The target is a GNAT family N-acetyltransferase from Arsenicicoccus.

Target sequence: MTDVQVTNNPEQHRYEARIDGELAGFAEYQLTDDLAEFTHTEVDPAFEGKGVGSALARYGLDDVREQGTRKVKPTCPFIKGWIERHREYEPLVYGG

Starting nanobody, numbered sequentially along the chain: QVQLVESGGGLVQAGGSLRLSCAASGSSSGFASMGWYRQAPGKQREVVATSSTGFPTKYADSVKGRFTISRDNDKNTVDLQMNNLKPEDTADYYCRASDYGYGAGGNSYWGQGTQVTVSS

The two are predicted to dock like this:
């Protein structure tokens, strides 16, 4: 079982996924007072097939929901598609 | 269309060195990632070394300290300097290049491979 650890890096404006301490992927965001826009997601091909993208999406969306101050604008195709398959996040989406 | 051309493989004695080279053509914007993978007979293909924009350089544990990856983004080339080669390094070596956003609409491309044989 692969352990994917996700953290928020506010200085780089991104969530970061690590496996065994190695950076495996990230999800970049841009913030305003009332929006968290997820703009770009990358998974290092060396870590493909290990659930990195899903871990980034789940953690990032959960973090925005827990803070309670922003709606999500998913301009990143991966995050947008992930929300479409996980409808529990739809109330968090801007314009929803 | 994207094409990857590998070179530099061959037969070498244990303890020797080889330098693999890979040139990619057909991309107008370059690649987010270039790297080397290998597959020994009867084994799964494994990552050897990767250089991915935004990520630290990654090496397989078995090659750390012996192999060095280098990448030239202007020429879209990636090289693998292999020192202190061991019989266990015998494999087909494949170049890989990946678009930005791999896994989210971006593609990955593979070369045809180059054989490295390390004799004892």
């Amino acid at each position: 079982m692969t352990d994917v650890q996700v953290t928020n890096n506010p200085e780089q404006h991104r969530y970061e996924a690590r496996i065994d301490g190695e950076l495996a992927g990230f999800a970049e965001y841009q913030l305003t007072d009332d929006l968290a826009e997820f703009t770009h997601t990358e998974v290092d091909p060396a870590f493909e097939g290990k659930g990195v993208g899903s871990a980034l999406a789940r953690y990032g969306l959960d973090d925005v929901r827990e803070q309670g101050t922003r709606k999500v604008k998913p301009t990143c195709p991966f995050i947008k598609g992930w929300i479409e398959r996980h409808r529990e996040y739809e109330p968090l989406v801007y314009g929803g | 269309q994207v094409q990857l051309v590998e070179s530099g493989g061959g037969l070498v004695q244990a303890g020797g060195s080889l330098r693999l080279s890979c040139a990619a053509s057909g991309s107008s914007s370059g690649f987010a990632s270039m790297g080397w993978y290998r597959q020994a007979p009867g084994k799964q293909r494994e990552v050897v070394a990767t250089s991915s924009t935004g990520f630290p350089t990654k090496y397989a544990d078995s090659v750390k300290g012996r192999f060095t990856i280098s990448r030239d983004n202007d020429k879209n080339t990636v090289d693998l300097q292999m020192n202190n080669l061991k019989p266990e390094d015998t494999a087909d070596y494949y170049c890989r290049a990946s678009d930005y956003g791999y896994g989210a609409g971006g593609n990955s491309y593979w070369g045809q491979g180059t054989q490295v044989t390390v004799s004892s």

Every structure, gain, loss and unchanged outcome below is a computational estimate, not a measurement.

## Mutant 1: Ser52Gly

What happens when Ser52Gly removes a small polar side chain from the binder's CDR2 loop?

Result: The modelled interface deteriorates sharply, and the starting design remains the current lead. Ser52 hydrogen-bonds to the target's Asp44, whereas the glycine mutant cannot be placed reliably on the target. Losing that bond, loosening the loop, or both may be responsible.

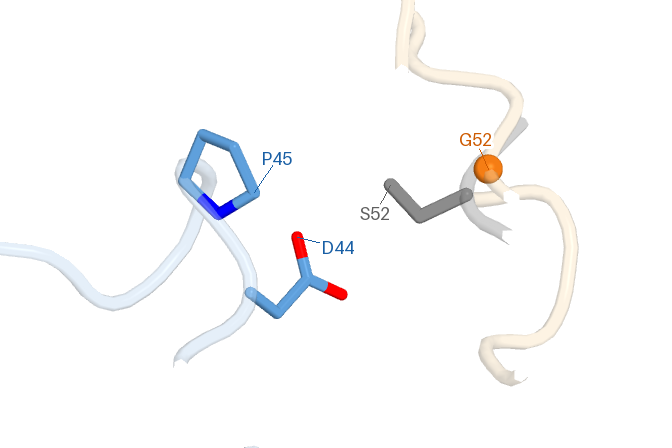
Ser52Gly beside target Asp44 and Pro45, with the old side chain in gray, the new in orange and target residues in blue. Here and below, any dashes link polar atoms that lie close in one sampled model; a bond that most other predictions lack is treated as absent in the text.

## Mutant 2: Gly54Phe

Is there room in CDR2 for the aromatic ring of Gly54Phe?

Result: The modelled interface improves, making this the current lead. Gly54 only grazes the target's Arg14, Leu23 and Phe26, while phenylalanine rests against target Phe26, His40 and Glu42, probably covering aromatic surface that glycine leaves exposed.

The gain comes even though binder Ser33 and Pro56 lose their packing and Ser52 loses its hydrogen bond to target Asp44. That bond appears dispensable once Phe54 is present.

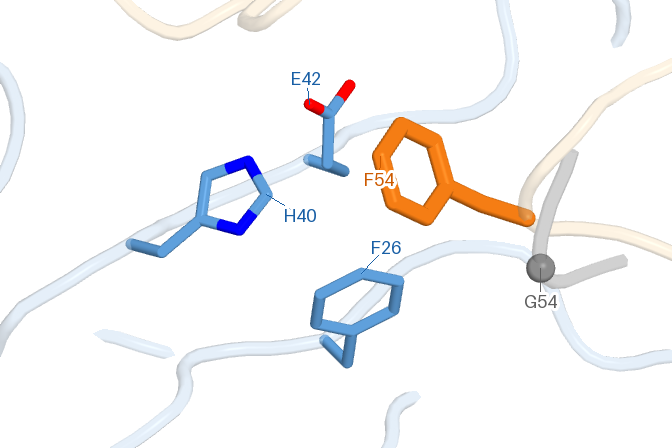
Gly54Phe with target Phe26, His40 and Glu42.

## Mutant 3: Phe55Arg

Can the neighboring ring give way to a positive charge, as in Phe55Arg?

Result: This mutation is expected to reduce affinity greatly and is dropped. Phe55 lies across the target's strand residues Leu23 to Phe26 and reaches Glu42, Val43 and Asp44. With arginine, no dependable binding arrangement emerges, suggesting that charge near those acids cannot replace the ring's broad packing.

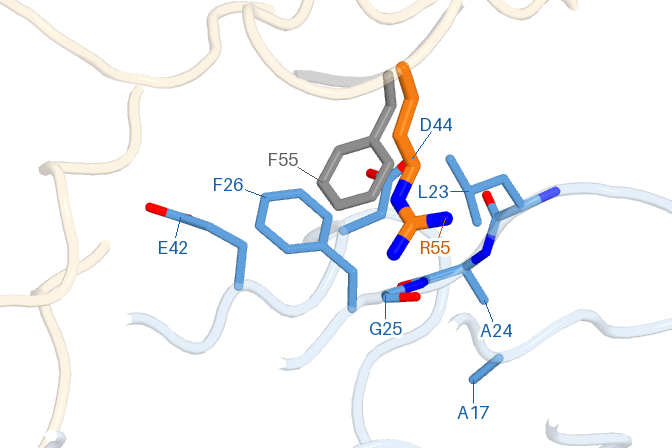
Phe55Arg laid onto the earlier design's pose, near target Leu23 to Phe26, Glu42 and Asp44.

## Mutant 4: Phe54Arg, Lys58Tyr and Tyr102Arg

How does the binder respond to Phe54Arg and Lys58Tyr in CDR2, together with Tyr102Arg in CDR3?

Result: The modelled interface deteriorates, so none is kept. Arg54 forms salt bridges with target Glu28 and Glu42 but gives up His40. Tyr58 packs against target Glu22, Ala46 and Phe47, without lysine's salt bridge to Asp44. Arg102 loses tyrosine's hold on target Val43, Pro45 and Glu48.

Elsewhere, binder Ser33 and Tyr37 pick up target Pro45, while binder Ala104 leaves target Thr41 and Phe78. No single mutation can be blamed.

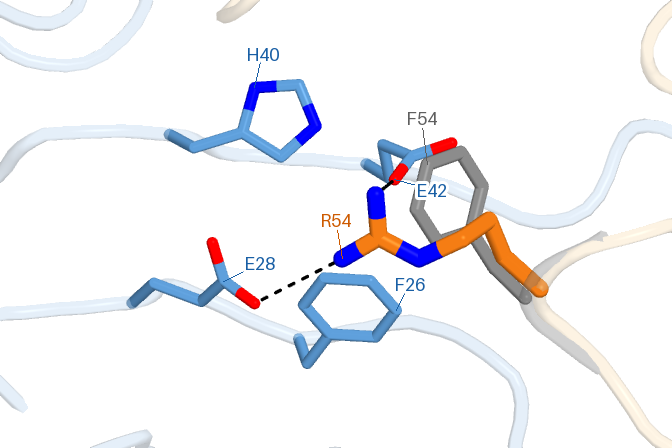
Phe54Arg among target Phe26, Glu28, His40 and Glu42.

## Mutant 5: Lys58Arg, Asp99Pro and Asn107Pro

What comes of combining Lys58Arg with two CDR3 prolines, Asp99Pro and Asn107Pro?

Result: The trio is expected to enhance affinity and joins the current lead. Arg58 keeps lysine's salt bridge to target Asp44 and its contact with Phe47, adding a salt bridge to Glu22 and a hydrogen bond to the Leu23 backbone. Arginine's broad, charged tip is well suited to engaging several partners.

Binder positions 99 and 107 make no lasting target contact before or after, and binder Tyr102 loses its contacts with target Val43, Pro45 and Glu48. The prolines may stiffen or reshape CDR3, so the credit belongs to the combination.

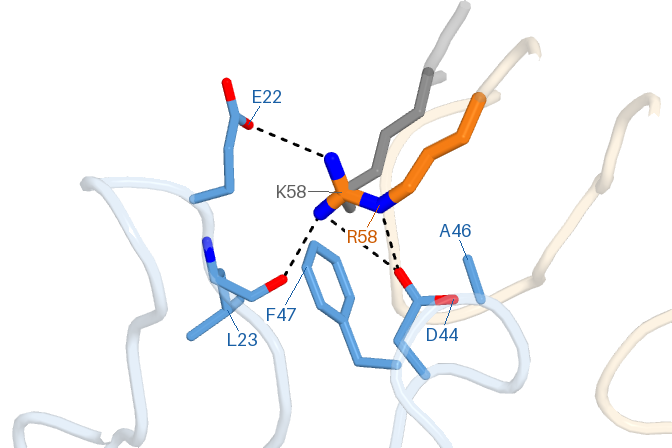
Lys58Arg with target Glu22, Leu23, Asp44, Ala46 and Phe47.

## Mutant 6: Phe55Asn

Could a neutral amide serve in place of the ring, through Phe55Asn?

Result: The modelled interface deteriorates severely, and Phe55 stays. Its packing across the target's strands gives way to an uncertain placement of the whole binder. Asparagine is probably too small and polar to cover the same surface.

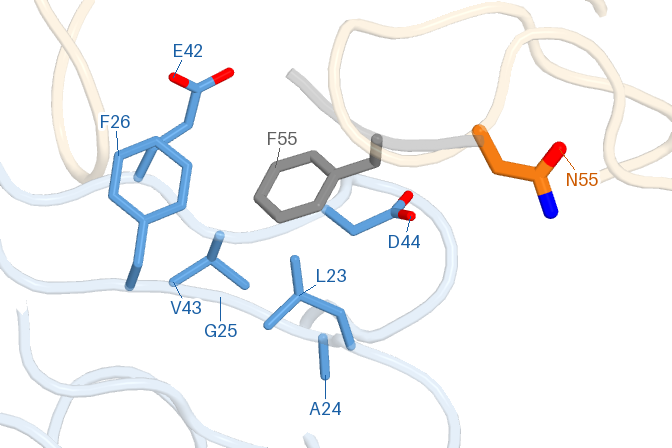
Phe55Asn beside target Leu23 to Phe26 and Glu42 to Asp44.

## Mutant 7: Thr53Ile

Does Thr53Ile, a swap from polar to hydrophobic in CDR2, make a difference?

Result: The modelled interface improves, and Ile53 enters the current lead. Neither threonine nor isoleucine touches the target consistently, so contacts do not explain the gain. An effect on the loop carrying Phe54 and Phe55 is one possibility.

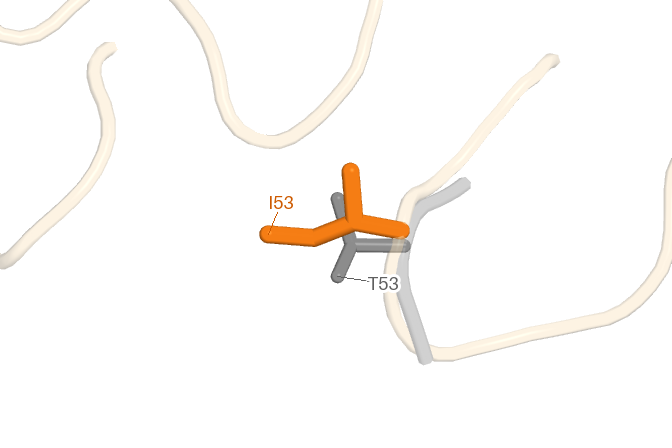
Thr53Ile, with no target residue close enough to be drawn.

## Mutant 8: Phe54Leu, Arg58Lys and Pro99Asp

What if Phe54Leu accompanies two returns to starting residues, Arg58Lys and Pro99Asp?

Result: Together they are expected to reduce affinity substantially, and all are discarded. Leu54 retains target Phe26 and Glu42 but misses His40. Lys58 still bonds to target Asp44 and the Leu23 backbone, but loses the Glu22 salt bridge and the Ala46 contact.

Asp99, like proline, has no stable target partner, and binder Ser33 regains target Pro45. Thinner packing, weaker charge pairing and a freer CDR3 could each contribute.

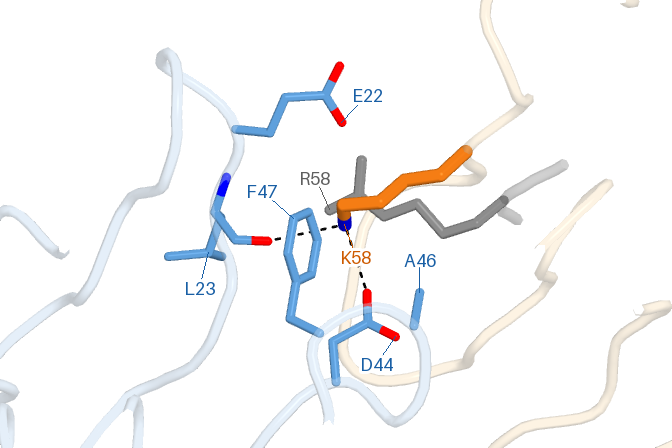
Arg58Lys with target Glu22, Leu23, Asp44, Ala46 and Phe47.

## Mutant 9: Ala104Phe

What does a much larger side chain do in CDR3, with Ala104Phe?

Result: The modelled interface holds about level, and the current lead keeps alanine. Ala104 makes a backbone-to-backbone hydrogen bond with target Thr41 and nestles against Thr41, Glu42 and the helix residue Phe78. Phenylalanine preserves all this and also reaches target Val43 and Gly53, but the added contact brings no clear benefit.

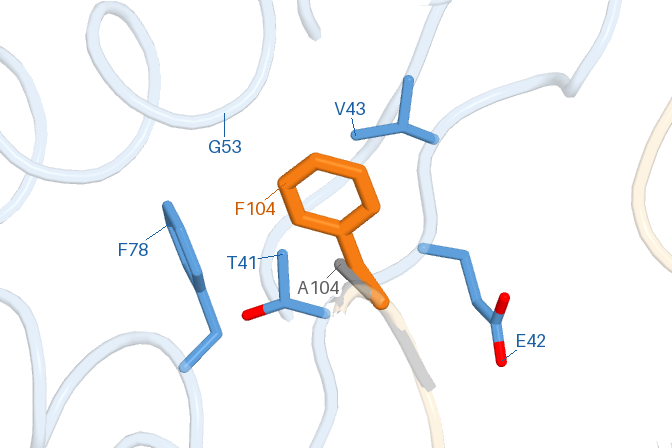
Ala104Phe among target Thr41, Glu42, Val43, Gly53 and Phe78.

## Mutant 10: Thr50Arg

How does another positive charge in CDR2, from Thr50Arg, suit this acidic target?

Result: The modelled interface deteriorates markedly, so Thr50 remains. Threonine only brushes the target's Asp44, Pro45 and Ala46. Arginine gains a salt bridge to Asp44, and binder Val47 now meets Ala46, but binder Arg58 loses both Ala46 and its hydrogen bond to the target's Leu23 backbone. The two arginines may crowd each other around the same acid.

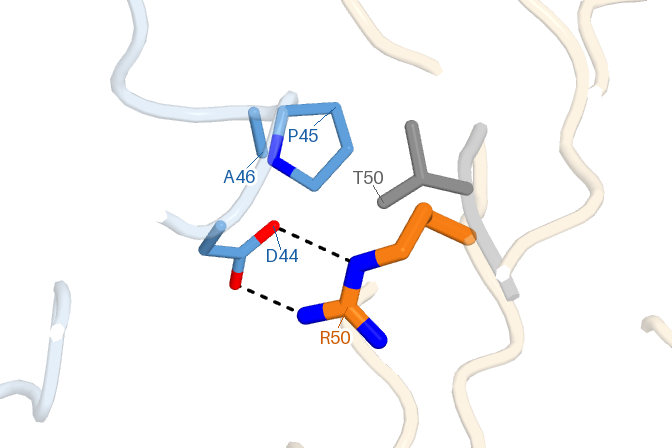
Thr50Arg next to target Asp44, Pro45 and Ala46.

## Mutant 11: Phe54Pro, Phe55Trp and Ala104Gly

What follows when Phe54Pro, Phe55Trp and Ala104Gly alter both loops at once?

Result: The set is expected to reduce affinity steeply and is left behind. The original residues span the target's strands and reach its Phe78, but the mutant finds no convincing position. Proline restricts the backbone, tryptophan adds bulk and glycine adds flexibility, and their effects cannot be separated here.

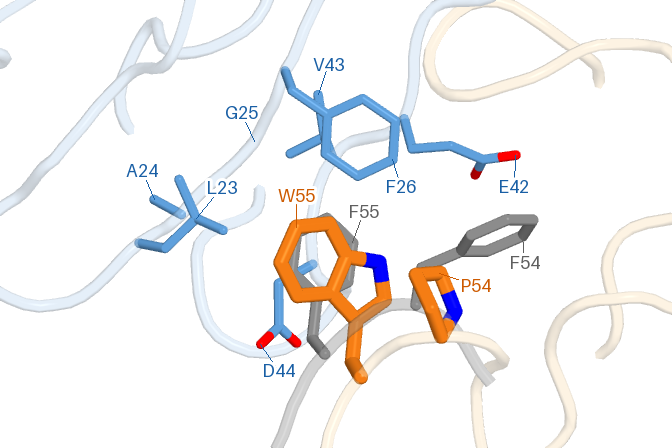
Phe55Trp and Phe54Pro with target Leu23 to Phe26 and Glu42 to Asp44.

## Mutant 12: Phe55Glu

Would a negative charge, introduced by Phe55Glu, fit this site?

Result: The modelled interface deteriorates drastically, leaving the current lead unchanged. Phenylalanine's broad contact is replaced by no trustworthy binding geometry. Repulsion from target Glu42 and Asp44 may add to the cost of removing the ring.

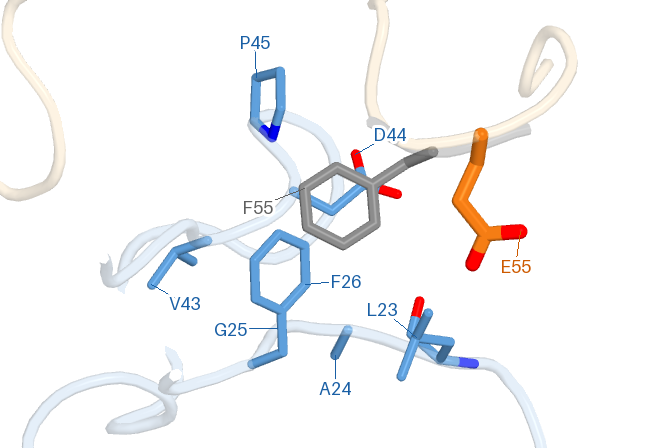
Phe55Glu laid onto the earlier design's pose, near target Leu23 to Phe26 and Val43 to Pro45.

## Mutant 13: Ala104Arg

Can CDR3 accommodate the long, charged side chain of Ala104Arg?

Result: Arginine is expected to reduce affinity and is not adopted. The backbone bond to target Thr41 survives, as does packing with Thr41 and Phe78, while contact shifts from Glu42 to Val43. Since bulky phenylalanine is tolerated, the likelier problem is a charge that finds no salt bridge.

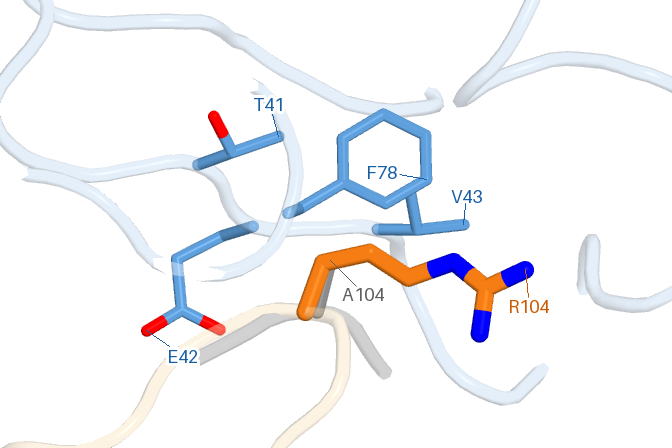
Ala104Arg with target Thr41, Glu42, Val43 and Phe78.

## Mutant 14: Phe55Gly

What if Phe55Gly takes the side chain away altogether?

Result: A large deterioration of the modelled interface rules this mutant out. Glycine has nothing to lay across the target strands that Phe55 covers, and the binder's position becomes unresolved. Extra loop flexibility may compound the lost packing.

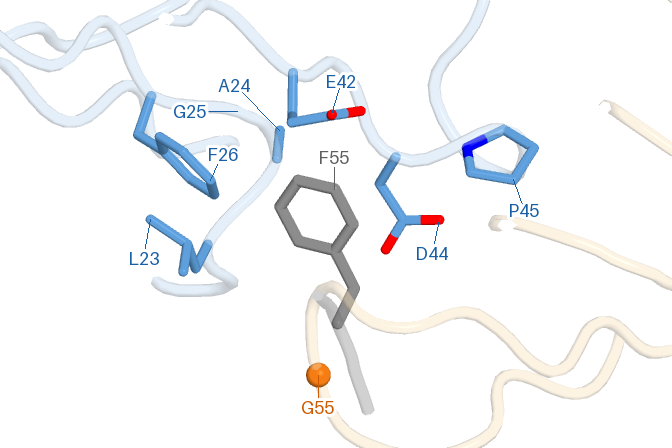
Phe55Gly laid onto the earlier design's pose, near target Leu23 to Phe26, Glu42, Asp44 and Pro45.

## Mutant 15: Phe54Tyr, Phe55His and Gly103Leu

How do two different rings, Phe54Tyr and Phe55His, fare alongside Gly103Leu in CDR3?

Result: This combination is expected to reduce affinity greatly and is set aside. In the current lead, both phenylalanines pack against the target, while Gly103 skims its Thr41 and Glu42. The mutant has no reliable placement, which could reflect the more polar rings, the bulk at position 103, or both.

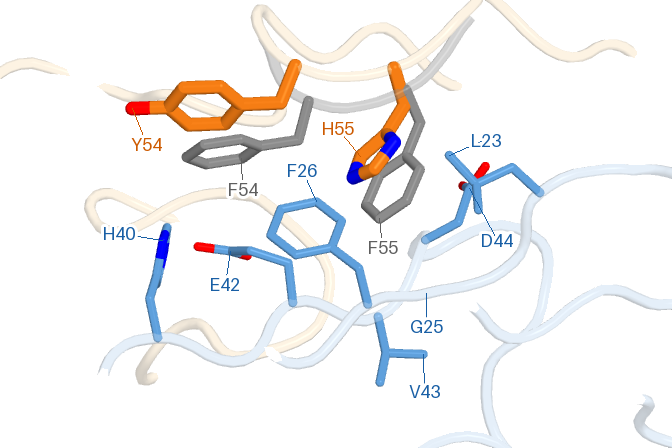
Phe55His and Phe54Tyr laid onto the earlier design's pose, near target Leu23, Phe26, His40 and Glu42.

## Mutant 16: Gly103Ser

What does the small addition of Gly103Ser do on its own?

Result: The modelled interface deteriorates sharply, and glycine stays. Gly103 makes only glancing contact with target Thr41 and Glu42, and serine is similarly tentative with Thr41, Cys76, Pro77 and Phe78. These contacts hardly explain so large a loss. The loop may need a backbone shape that glycine adopts most easily.

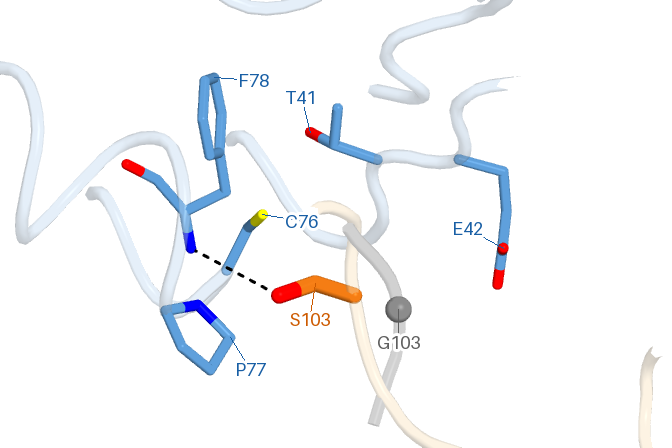
Gly103Ser with target Thr41, Glu42, Cys76, Pro77 and Phe78.

## Mutant 17: Phe55Lys

Can lysine's long hydrocarbon stem stand in for the ring in Phe55Lys?

Result: The swap is expected to reduce affinity heavily and is not retained. Where Phe55 spreads over the target's strands, lysine yields no well-defined complex. A flexible chain with a charged end seems a poor substitute for a flat, nonpolar face.

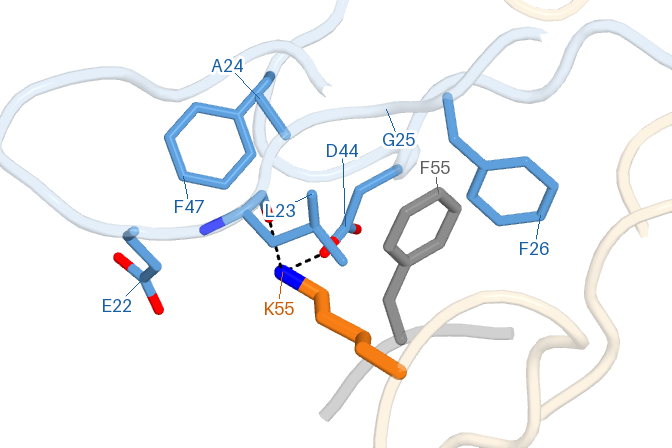
Phe55Lys beside target Glu22 to Phe26, Asp44 and Phe47.

## Mutant 18: Phe54Tyr, Arg58Tyr and Ala104Ser

What is the effect of introducing hydroxyl groups through Phe54Tyr, Arg58Tyr and Ala104Ser?

Result: The modelled interface deteriorates by a wide margin, so the current lead stands. Tyr54 keeps phenylalanine's partners. Tyr58 still rests on target Ala46 and Phe47 but forfeits the salt bridges to Glu22 and Asp44 and the bond to the Leu23 backbone.

Ser104 keeps its backbone bond while trading target Phe78 for Val43, and binder Val47 gains target Ala46. The lost polar network at position 58 is a plausible cause, though this mutant does not isolate it.

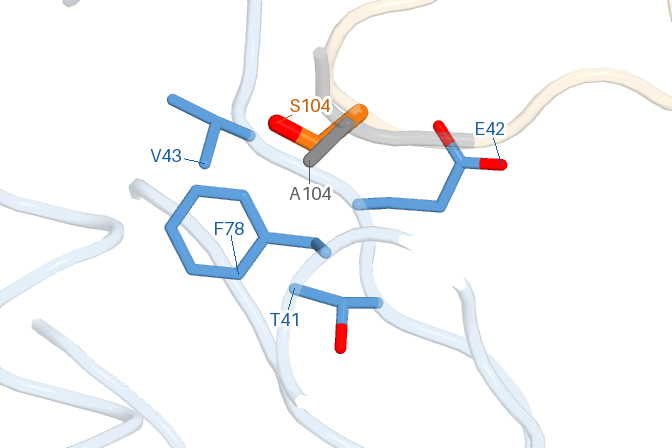
Ala104Ser with target Thr41, Glu42, Val43 and Phe78.

## Mutant 19: Phe55Ser

How does a compact polar residue perform in Phe55Ser?

Result: Serine is expected to reduce affinity severely and is rejected. The binder no longer settles into a credible position, probably because serine cannot span the target surface around Leu23, Phe26 and Glu42 as phenylalanine does.

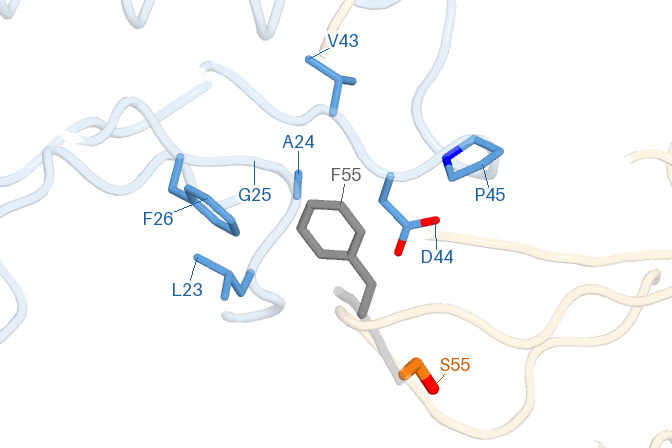
Phe55Ser beside target Leu23 to Phe26 and Val43 to Pro45.

## What this target wants from a binder

The best design is mutant 7, carrying Thr53Ile, Gly54Phe, Lys58Arg, Asp99Pro and Asn107Pro. Its interface is confidently predicted, and together these mutations are expected to enhance affinity greatly over the start.

Final sequence: QVQLVESGGGLVQAGGSLRLSCAASGSSSGFASMGWYRQAPGKQREVVATSSIFFPTRYADSVKGRFTISRDNDKNTVDLQMNNLKPEDTADYYCRASPYGYGAGGPSYWGQGTQVTVSS

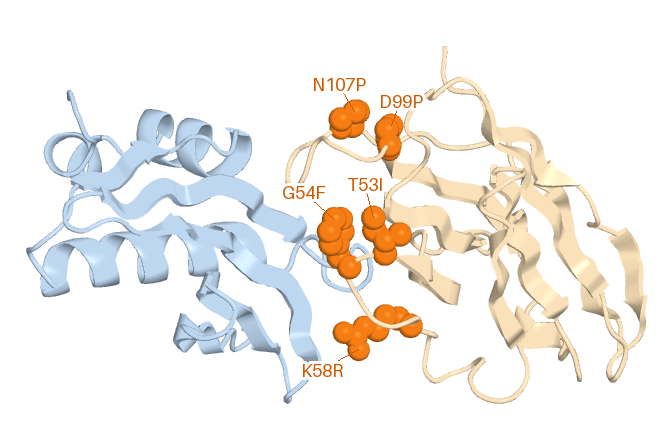
The whole final complex, with the target in pale blue, the binder in pale orange and side chains that differ from the start as orange spheres.

The predictions favor a pair of phenylalanines in CDR2. Binder Phe54 covers target Phe26, His40 and Glu42, while Phe55 lies across target Leu23 to Phe26 and Glu42 to Asp44. Charged, small polar and glycine replacements at position 55 all fare far worse. Other rings there, and replacements for Phe54, appear only in unfavorable combinations, so their individual effects remain unknown.

Beside these rings, the models favor precisely placed positive charges: binder Arg58 pairs with target Glu22 and Asp44 and bonds to the Leu23 backbone, and binder Arg96 pairs with target Glu48. At binder position 104, alanine suffices for a backbone bond to target Thr41 and packing against Phe78, with phenylalanine about equal.

The predictions also favor keeping binder residues that may shape the loops: Ser52, Ile53, Gly103 and, as part of their combination with Arg58, Pro99 and Pro107. They argue against adding charge simply because the target is acidic, since arginine at binder position 50, 55 or 104 is expected to reduce affinity.